Edits to an antibody Fv directed at a zinc-ribbon 15 domain-containing protein

The surface covered by the binder lay across several strands of the target, a zinc-ribbon 15 domain-containing protein from Oscillospiraceae, and extended to an adjoining loop and a short helix. All structures were modeled, and every binding effect was a prediction drawn from them rather than a measurement.

Target sequence: MFFVGLAGIDGKVDYCGIAKGCSCPGCGGQSPFHVSKQYNCFHLFFLPLKKFHIHYAAVCPQCASIYELGPEKGAQAEAEGVVTISRMDLAPIRR

Starting Fv: VH: QVQLVQSGAEVKKPGESVKVSCKASGYTSDVLAIHWVRQAPGQGLEWMGWIVAGYGNIQYNEKFKGRVTITADKSTSTAYMELSSLRSEDTAVYYCARGLGTMDYWGQGTTVTVSS VL: DIQMTQSPSSLSASVGDRVTITCKASQNIKKFLAWYQQKPGKAPKLLISSADVLQSGVPSRFSGSGSGTDFTLTISSLQPEDFATYFCQQDRSKPYTFGQGTKVEIK

Predicted complex (target, then binder):
Amino acid sequence: MFFVGLAGIDGKVDYCGIAKGCSCPGCGGQSPFHVSKQYNCFHLFFLPLKKFHIHYAAVCPQCASIYELGPEKGAQAEAEGVVTISRMDLAPIRR
Amino acid sequence: QVQLVQSGAEVKKPGESVKVSCKASGYTSDVLAIHWVRQAPGQGLEWMGWIVAGYGNIQYNEKFKGRVTITADKSTSTAYMELSSLRSEDTAVYYCARGLGTMDYWGQGTTVTVSS
Amino acid sequence: DIQMTQSPSSLSASVGDRVTITCKASQNIKKFLAWYQQKPGKAPKLLISSADVLQSGVPSRFSGSGSGTDFTLTISSLQPEDFATYFCQQDRSKPYTFGQGTKVEIK
């Protein structure tokens, strides 16, 4: 963590809507995935100035399996609240 | 099947604190948020905050900042909400709910009554 | 904070009626809008996410529409089990906020 005066870096999670059009690879469920954005936010004097390390996750509401969603489809979900995806848009979360 | 089971009703006096538990069963996922939402008698719903336990992310409605503490215990799949410095206006049903924004599963609610 | 305003506050209707409830956001929330049903003594139940996406297990007589600031929940043919209070919720930005509710009552 870096802090100098009123500057800081925070981890954030934002809801980015749903991803539909694809069944869950893990459970076969048909419910739309819920998309989140994870990122770090640099701020100064309580003003958010920059977001970085941006990753999008798609979560199956039925089995809770987590997939990485690419930046283009993730950004579309965030901008519109909904995005249409195919199985090729989902990758297993690396660990 | 997903279930959220909350602790039982509480009667409190002004100035006291209350801690409500919410045990999740059926699924365990560190990325799903647990929200806390309250509803005063005959009133609408008010979002208090959330915890995304897998990312350690906790966010509060500024209205309650300084009085509300949201925590989770991953080993028991239980989230907690503690509200301090209770006032009569805090009399409400307190719900936990699962979701990343949209809340698709709700606990049964915990009635907290604050009276002299 | 984003204010959500529902209309009407209450309405009376008969089984079979078409019911329309509106929700207005104080700023553009795109399609980040959910609808909930709540019966007395029960927790809310999610009906619609993302303005117009019906939740699994919810009857097709429920539909949602809208984007931006103006949103509508429609029940095409009201059934006895649909008498309840309905809430909209924005999930565009925190704090998430709800409409004040619309109570649908038997005529």
């Amino acid at each position: 963590m870096f802090f100098v005066g009123l500057a800081g870096i925070d981890g954030k999670v934002d809801y980015c809507g749903i991803a539909k059009g694809c069944s869950c690879p893990g459970c076969g469920g048909q419910s739309p995935f819920h998309v989140s954005k994870q990122y770090n936010c640099f701020h100064l004097f309580f003003l958010p100035l920059k977001k970085f390390h941006i990753h999008y996750a798609a979560v199956c509401p039925q089995c809770a399996s987590i997939y990485e969603l690419g930046p283009e489809k993730g950004a579309q979900a965030e901008a519109e609240g909904v995005v249409t995806i195919s199985r090729m848009d989902l990758a297993p979360i690396r660990r | 099947q997903v279930q959220l089971v909350q602790s039982g009703a509480e009667v409190k006096k002004p100035g006291e604190s209350v801690k409500v538990s919410c045990k999740a069963s059926g699924y365990t996922s560190d990325v799903l948020a647990i929200h806390w939402v309250r509803q005063a008698p005959g009133q609408g719903l008010e979002w208090m905050g959330w915890i995304v336990a897998g990312y350690g992310n906790i966010q509060y409605n500024e209205k309650f900042k300084g009085r509300v503490t949201i925590t989770a215990d991953k080993s028991t799949s239980t989230a907690y909400m503690e509200l301090s410095s209770l006032r009569s206006e805090d009399t409400a049903v307190y719900y936990c709910a699962r979701g990343l924004g949209t809340m698709d599963y709700w606990g049964q609610g915990t009635t907290v009554t604050v009276s002299s | 904070d984003i204010q959500m305003t529902q209309s009407p506050s209450s309405l009376s209707a008969s089984v079979g009626d078409r019911v329309t409830i509106t929700c207005k956001a104080s700023q553009n929330i795109k399609k980040f809008l959910a609808w909930y049903q709540q019966k007395p003594g029960k927790a809310p139940k999610l009906l619609i996410s993302s303005a117009d996406v019906l939740q699994s297990g919810v009857p097709s007589r429920f539909s949602g529409s809208g984007s931006g600031t103006d949103f509508t929940l429609t029940i095409s043919s009201l059934q006895p089990e649909d008498f309840a209070t309905y809430f909209c919720q924005q999930d565009r930005s925190k704090p998430y906020t709800f409409g004040q509710g619309t109570k649908v009552e038997i005529k």

Residues were numbered sequentially along each chain, not by an antibody scheme. Binder residues are labeled heavy or light.

Round 1 combined heavy T28I and G101W. Heavy Thr28 had no consistent target contact, and heavy Gly101, in CDR-H3, only grazed target Tyr15. Judged against the starting design, the pair conferred greatly diminished predicted binding. No reliable pose emerged, so new contacts could not be assigned, although an indole may have been too large for the glycine's space.

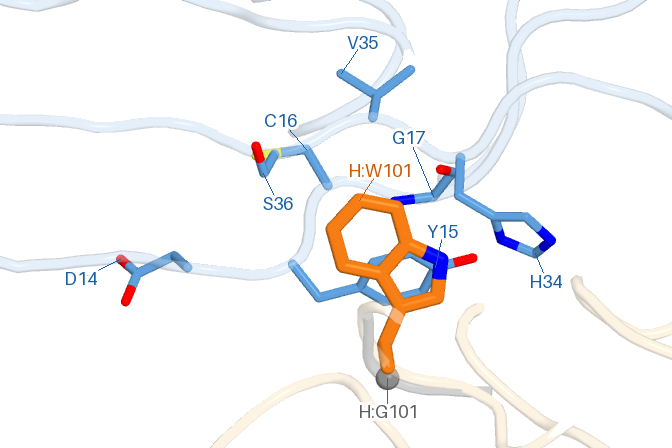
Heavy G101W overlaid on the earlier pose near target Tyr15 and His34, with the old side chain gray, the new one orange and target residues blue. Dashes in these pictures mark polar contacts in a single prediction; the text counts only contacts that most of the models share.

Round 2 paired heavy G101E, at the same glycine, with light K30T, whose lysine hydrogen-bonded to the backbone of target Ala79. The variant seemed, in the model, to bind far less strongly than the starting design. Its pose was again uncertain. Crowding by the glutamate or loss of the lysine's reach could have been responsible.

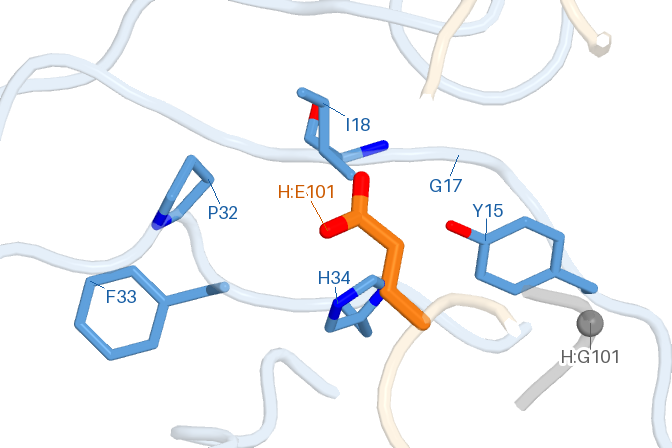
Heavy G101E overlaid on the earlier pose near target Tyr15, Ile18 and His34.

Round 3 introduced heavy T102S and light R92H. Heavy Thr102 brushed target Tyr15 and His34, while light Arg92 hydrogen-bonded to the backbone of target Glu78. The edits were expected to lower affinity. The serine brushed only His34 and the histidine made no lasting contact, so both shorter side chains may have contributed.

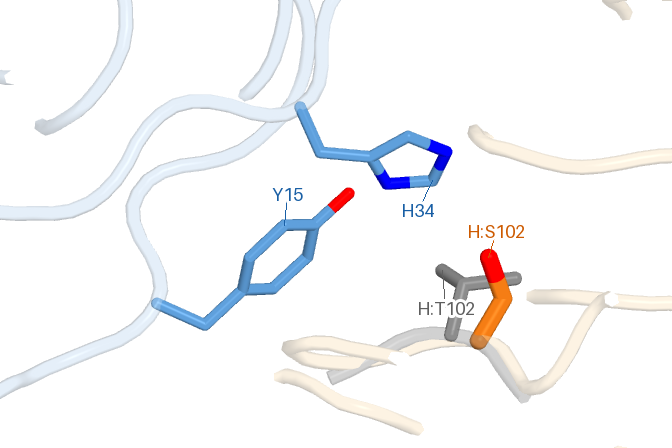
Heavy T102S beside target Tyr15 and His34.

Round 4 tested heavy Y27H with light Y96F. Heavy Tyr27 lay against target Gln62 and Cys63 and hydrogen-bonded to the Gln62 backbone; light Tyr96 skimmed target Tyr15. Predicted binding went up, and both edits were carried forward. The histidine kept both neighbors without the hydrogen bond, and the phenylalanine had no steady contact. The gain may have come from resettling elsewhere, as heavy Leu32, Val52 and Tyr55 picked up target His34, Val13 and Lys12, respectively.

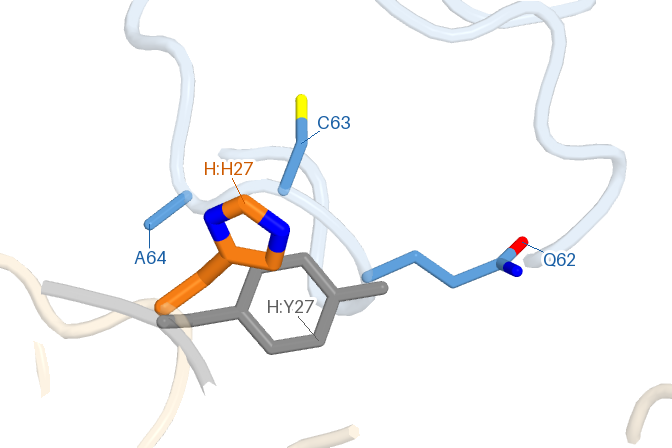
Heavy Y27H beside target Gln62, Cys63 and Ala64.

Round 5 combined heavy R98F and light D91E. Heavy Arg98 hydrogen-bonded to the backbone of target Pro61, and light Asp91 rested against target Tyr15. Judged against the best design so far, the pair conferred diminished predicted binding. The phenylalanine met target Ala64 instead, the glutamate stayed on Tyr15, and several contacts elsewhere lapsed. Neither edit could be singled out.

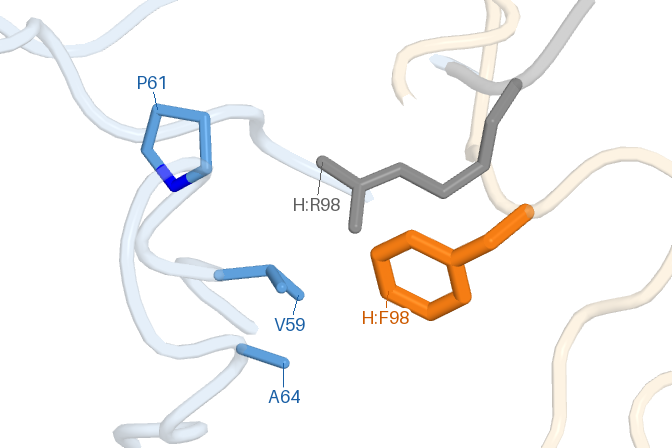
Heavy R98F near target Val59, Pro61 and Ala64.

Round 6 changed the same arginine by heavy R98Y, together with heavy V31T, whose valine contacted target Val59 and Ile66. The variant appeared in the model to bind more strongly than the best design so far, and both edits were retained. The threonine touched the target only lightly, but the tyrosine lay against Pro61, as did heavy Asp104. Heavy Ser29 also reached target Ala64. Aromatic rings pack well on proline, which may have helped, although the two edits were not separated.

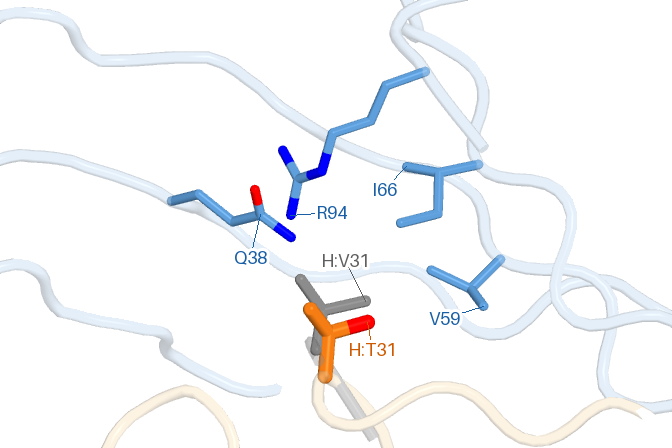
Heavy V31T near target Gln38, Val59, Ile66 and Arg94.

Round 7 tested heavy Y55F alone. This CDR-H2 tyrosine covered target Gly11, Lys12, Val13 and Gln38 and hydrogen-bonded to Gln38. The edit was expected to raise affinity and was kept. Phenylalanine covered the same residues without the hydrogen bond, while heavy Val52 regained target Val13 and heavy Asn57 engaged Gly11 and Lys12. The ring probably mattered more than the hydroxyl, whose removal may have let the loop seat better.

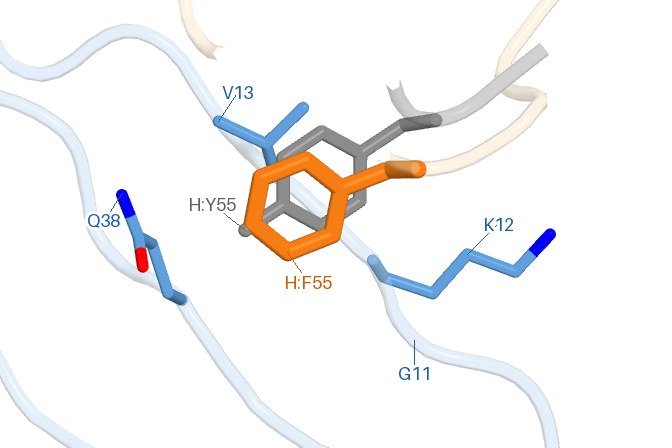
Heavy Y55F against target Gly11, Lys12, Val13 and Gln38.

Round 8 replaced that ring through heavy F55D. Predicted binding went far down relative to the best design so far. The aspartate contacted only target Val13, hydrogen-bonding to its backbone, and the contacts just gained by heavy Val52 and Asn57 disappeared. A small charged group presumably could not substitute for a broad nonpolar face.

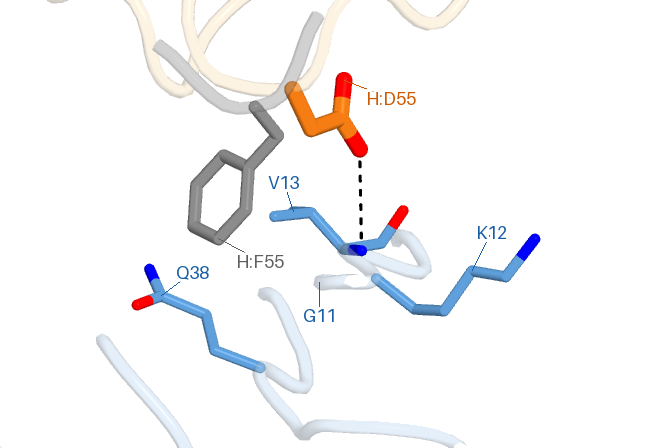
Heavy F55D near target Gly11, Lys12, Val13 and Gln38.

Round 9 introduced heavy S29F, where the serine sat against target Ala64. Judged against the best design so far, the edit conferred diminished predicted binding. The phenylalanine found no stable partner, and CDR-H2 lost contacts with target Gly11 and Lys12, suggesting that the added bulk shifted the binder.

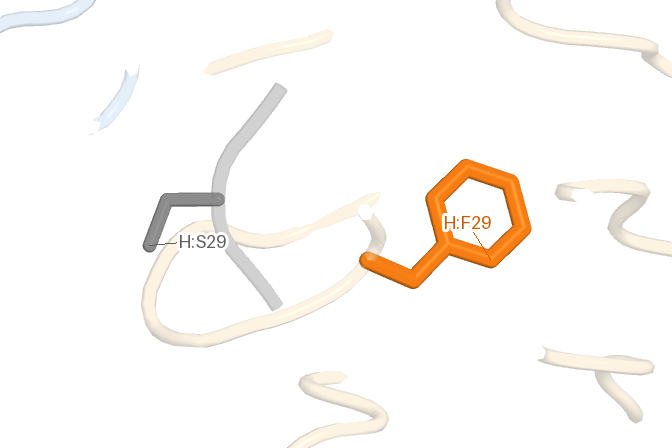
Heavy S29F, with the old binder overlaid on the new pose and no target residue close enough to be drawn.

Round 10 tested heavy N57D. The asparagine hydrogen-bonded to the backbones of target Gly11 and Val13 and contacted Lys12 and Val13. The modeled variant seemed to bind about as strongly as the best design so far and was not adopted. Aspartate kept only the Val13 packing, so the hydrogen bonds apparently contributed little net benefit.

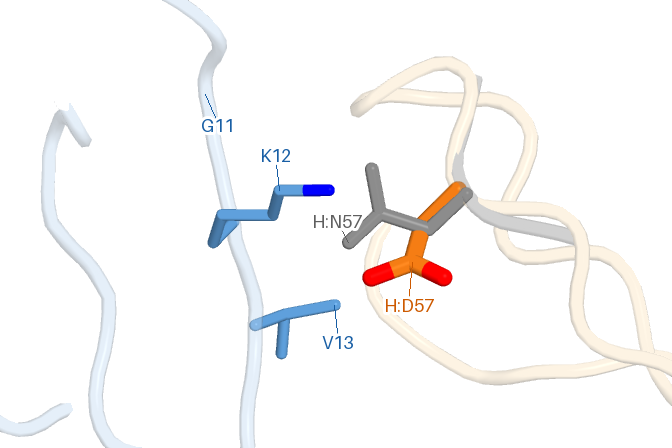
Heavy N57D beside target Gly11, Lys12 and Val13.

Round 11 made the single edit heavy G101D, at the glycine that now grazed target Tyr15 and His34. It was expected to lower affinity sharply. As with tryptophan and glutamate, no dependable pose was obtained. With no second edit involved, this suggested that the position needed glycine's small size or backbone flexibility.

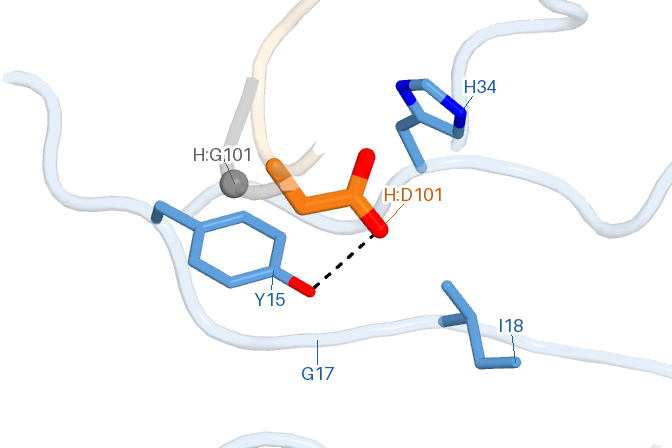
Heavy G101D near target Tyr15, Gly17, Ile18 and His34.

Round 12 combined heavy G99N and T102L. Both original residues lightly touched target His34, and the threonine also brushed Tyr15. Predicted binding fell steeply. The larger side chains made fuller contact with those residues, but heavy Leu100 lost its backbone hydrogen bond to His34, and heavy Leu32 and Tyr98 left His34 and target Pro61, respectively. Extra bulk probably displaced better interactions.

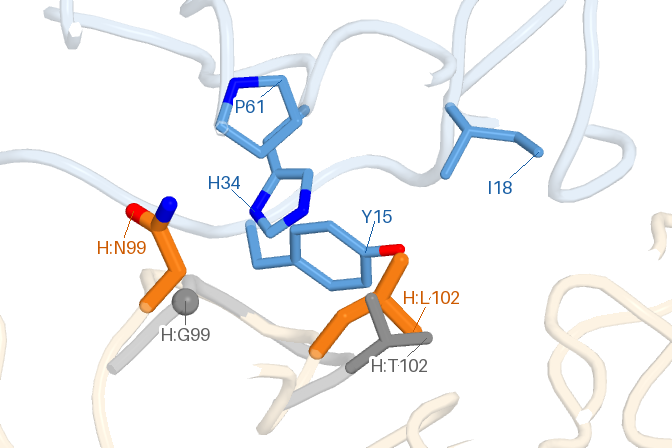
Heavy T102L and G99N near target Tyr15, His34 and Pro61.

Round 13 paired heavy T28G with light D91Q. Heavy Thr28 skimmed target Ala64, and light Asp91 now both contacted and hydrogen-bonded to target Tyr15. Judged against the best design so far, the pair conferred much weaker predicted binding. The glycine had no steady contact, the glutamine touched Tyr15 without the hydrogen bond, and CDR-H2 contacts were lost. As in round 5, a longer side chain at light 91 may have fitted poorly, but neither round isolated it.

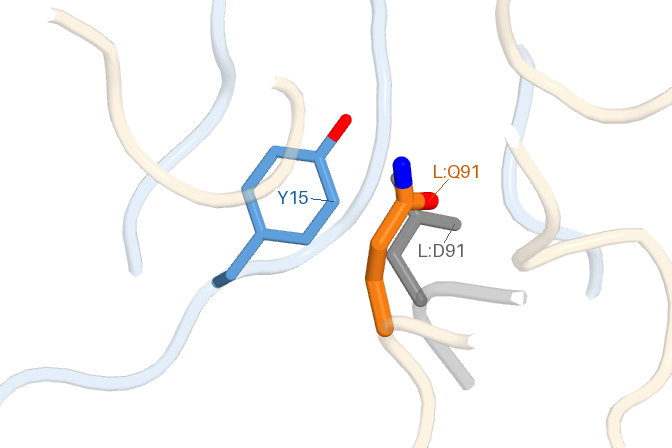
Light D91Q beside target Tyr15.

Round 14 tested heavy L32Y, at a leucine nestled among target His34, Val59 and Pro61. The variant seemed, by prediction, to bind far less strongly than the best design so far. The tyrosine hydrogen-bonded to His34 and kept Val59, but it and heavy Tyr98 both lost Pro61, and heavy Leu100 lost its hydrogen bond to His34. The ring was likely too large for this site.

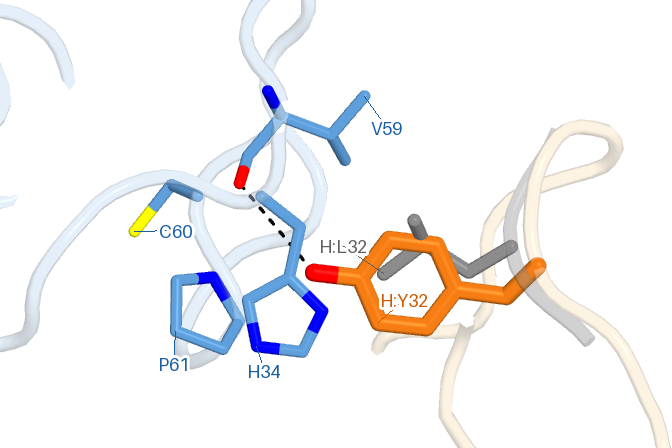
Heavy L32Y among target His34, Val59 and Pro61.

Round 15 combined heavy L100Y and light A51G. Heavy Leu100 lay on target Tyr15, His34 and Ser36, with its backbone bonded to His34; light Ala51 had no regular target contact. The edits were expected to lower affinity greatly. The tyrosine kept Ser36 but traded Tyr15 and His34 for target Val13 and Val59, while the glycine remained out of contact. The ring may have pushed CDR-H3 out of position.

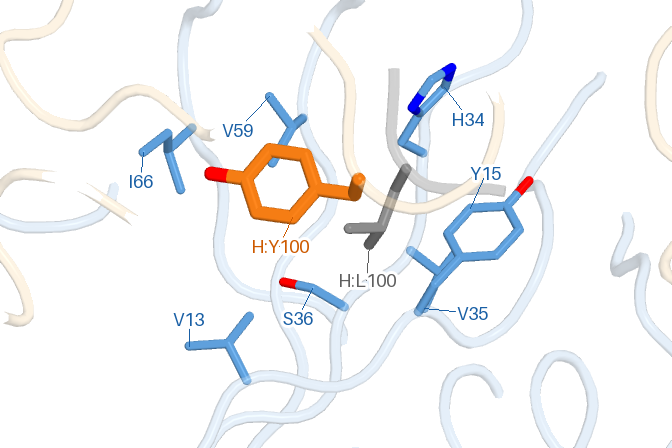
Heavy L100Y near target Val13, Tyr15, His34, Ser36 and Val59.

Round 16 changed the same leucine by heavy L100T, along with light S56M, whose serine touched target Gln30. Predicted binding dropped far below that of the best design so far. The methionine kept Gln30. The threonine retained target Tyr15 and hydrogen-bonded to His34 but lost Ser36, and CDR-H2 contacts rearranged. It may have underfilled the site, though the light edit could also have contributed.

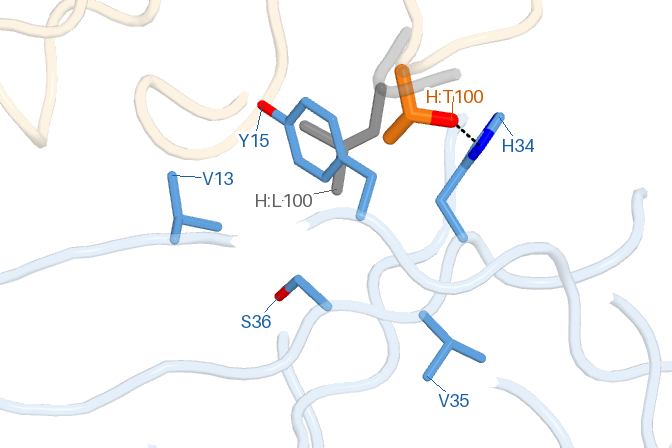
Heavy L100T near target Tyr15, His34 and Ser36.

Round 17 tested light F32I. This CDR-L1 ring spanned target Tyr15, Cys16, Gly17, Glu80 and Gly81. Judged against the best design so far, the edit conferred greatly diminished predicted binding. Isoleucine reached only Glu80 and Gly81, and a new salt bridge between light Asp52 and target Lys20 did not compensate. A flat ring was probably needed to bridge strand and helix.

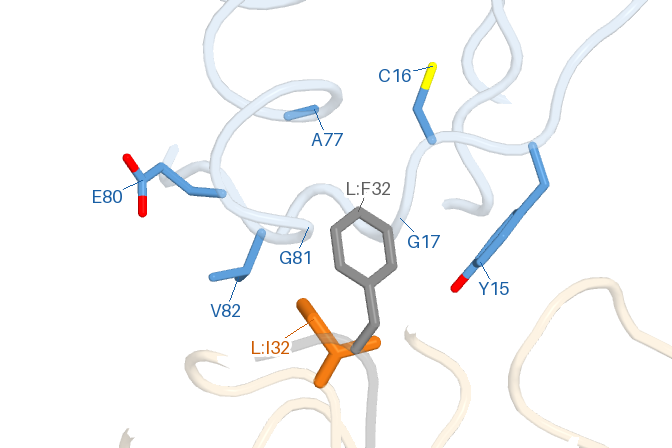
Light F32I near target Tyr15, Cys16, Gly17, Glu80 and Gly81.

Round 18 combined heavy L32T and Y105Q. Heavy Leu32 contacted target His34, Val59 and Pro61, and heavy Tyr105 grazed Pro61 and Gln62. The modeled variant appeared to bind much less strongly than the best design so far. The threonine merely brushed Val59, the glutamine had no steady contact, and heavy Tyr98 and Leu100 loosened as in round 14. Leucine may have supported CDR-H3 in a way that neither a larger nor a smaller residue could.

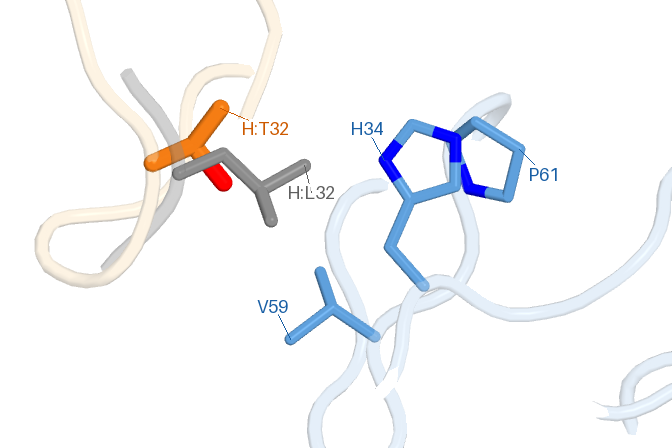
Heavy L32T near target His34, Val59 and Pro61.

The best design overall came from round 7 and carried heavy Y27H, V31T, Y55F and R98Y and light Y96F. It was predicted to bind far better than the starting design, with a confidently modeled interface.

Final Fv: VH: QVQLVQSGAEVKKPGESVKVSCKASGHTSDTLAIHWVRQAPGQGLEWMGWIVAGFGNIQYNEKFKGRVTITADKSTSTAYMELSSLRSEDTAVYYCAYGLGTMDYWGQGTTVTVSS VL: DIQMTQSPSSLSASVGDRVTITCKASQNIKKFLAWYQQKPGKAPKLLISSADVLQSGVPSRFSGSGSGTDFTLTISSLQPEDFATYFCQQDRSKPFTFGQGTKVEIK

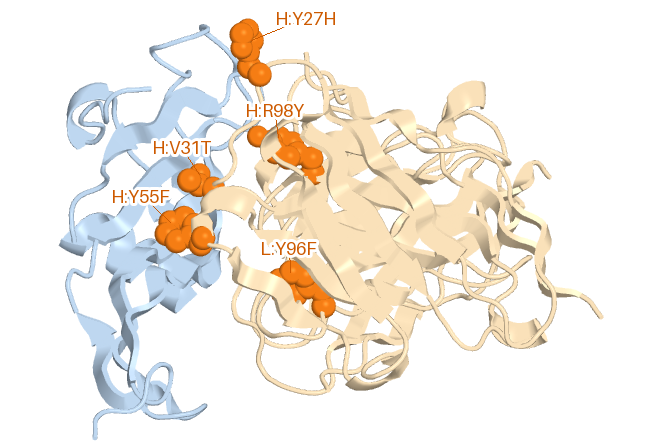
The whole final complex, with the target pale blue, the binder pale orange and side chains that differ from the start as orange spheres.

Overall, the predictions favored closely fitted nonpolar side chains on the target's strands. These were leucines at heavy 32 and 100 around target Tyr15, His34, Ser36 and Val59, phenylalanine at heavy 55 over target Gly11 to Val13 and Gln38, and phenylalanine at light 32 between target Tyr15 and Gly81. They favored glycine at heavy 101 and a small residue at heavy 29. Less certainly, since these were changed only in pairs, they supported tyrosine at heavy 98 against target Pro61 and aspartate at light 91 bonded to target Tyr15. Heavy 57 tolerated asparagine or aspartate. The predictions argued against adding bulk or charge at the CDR-H3 tip, resizing the leucines, or giving up an aromatic face for a new polar contact.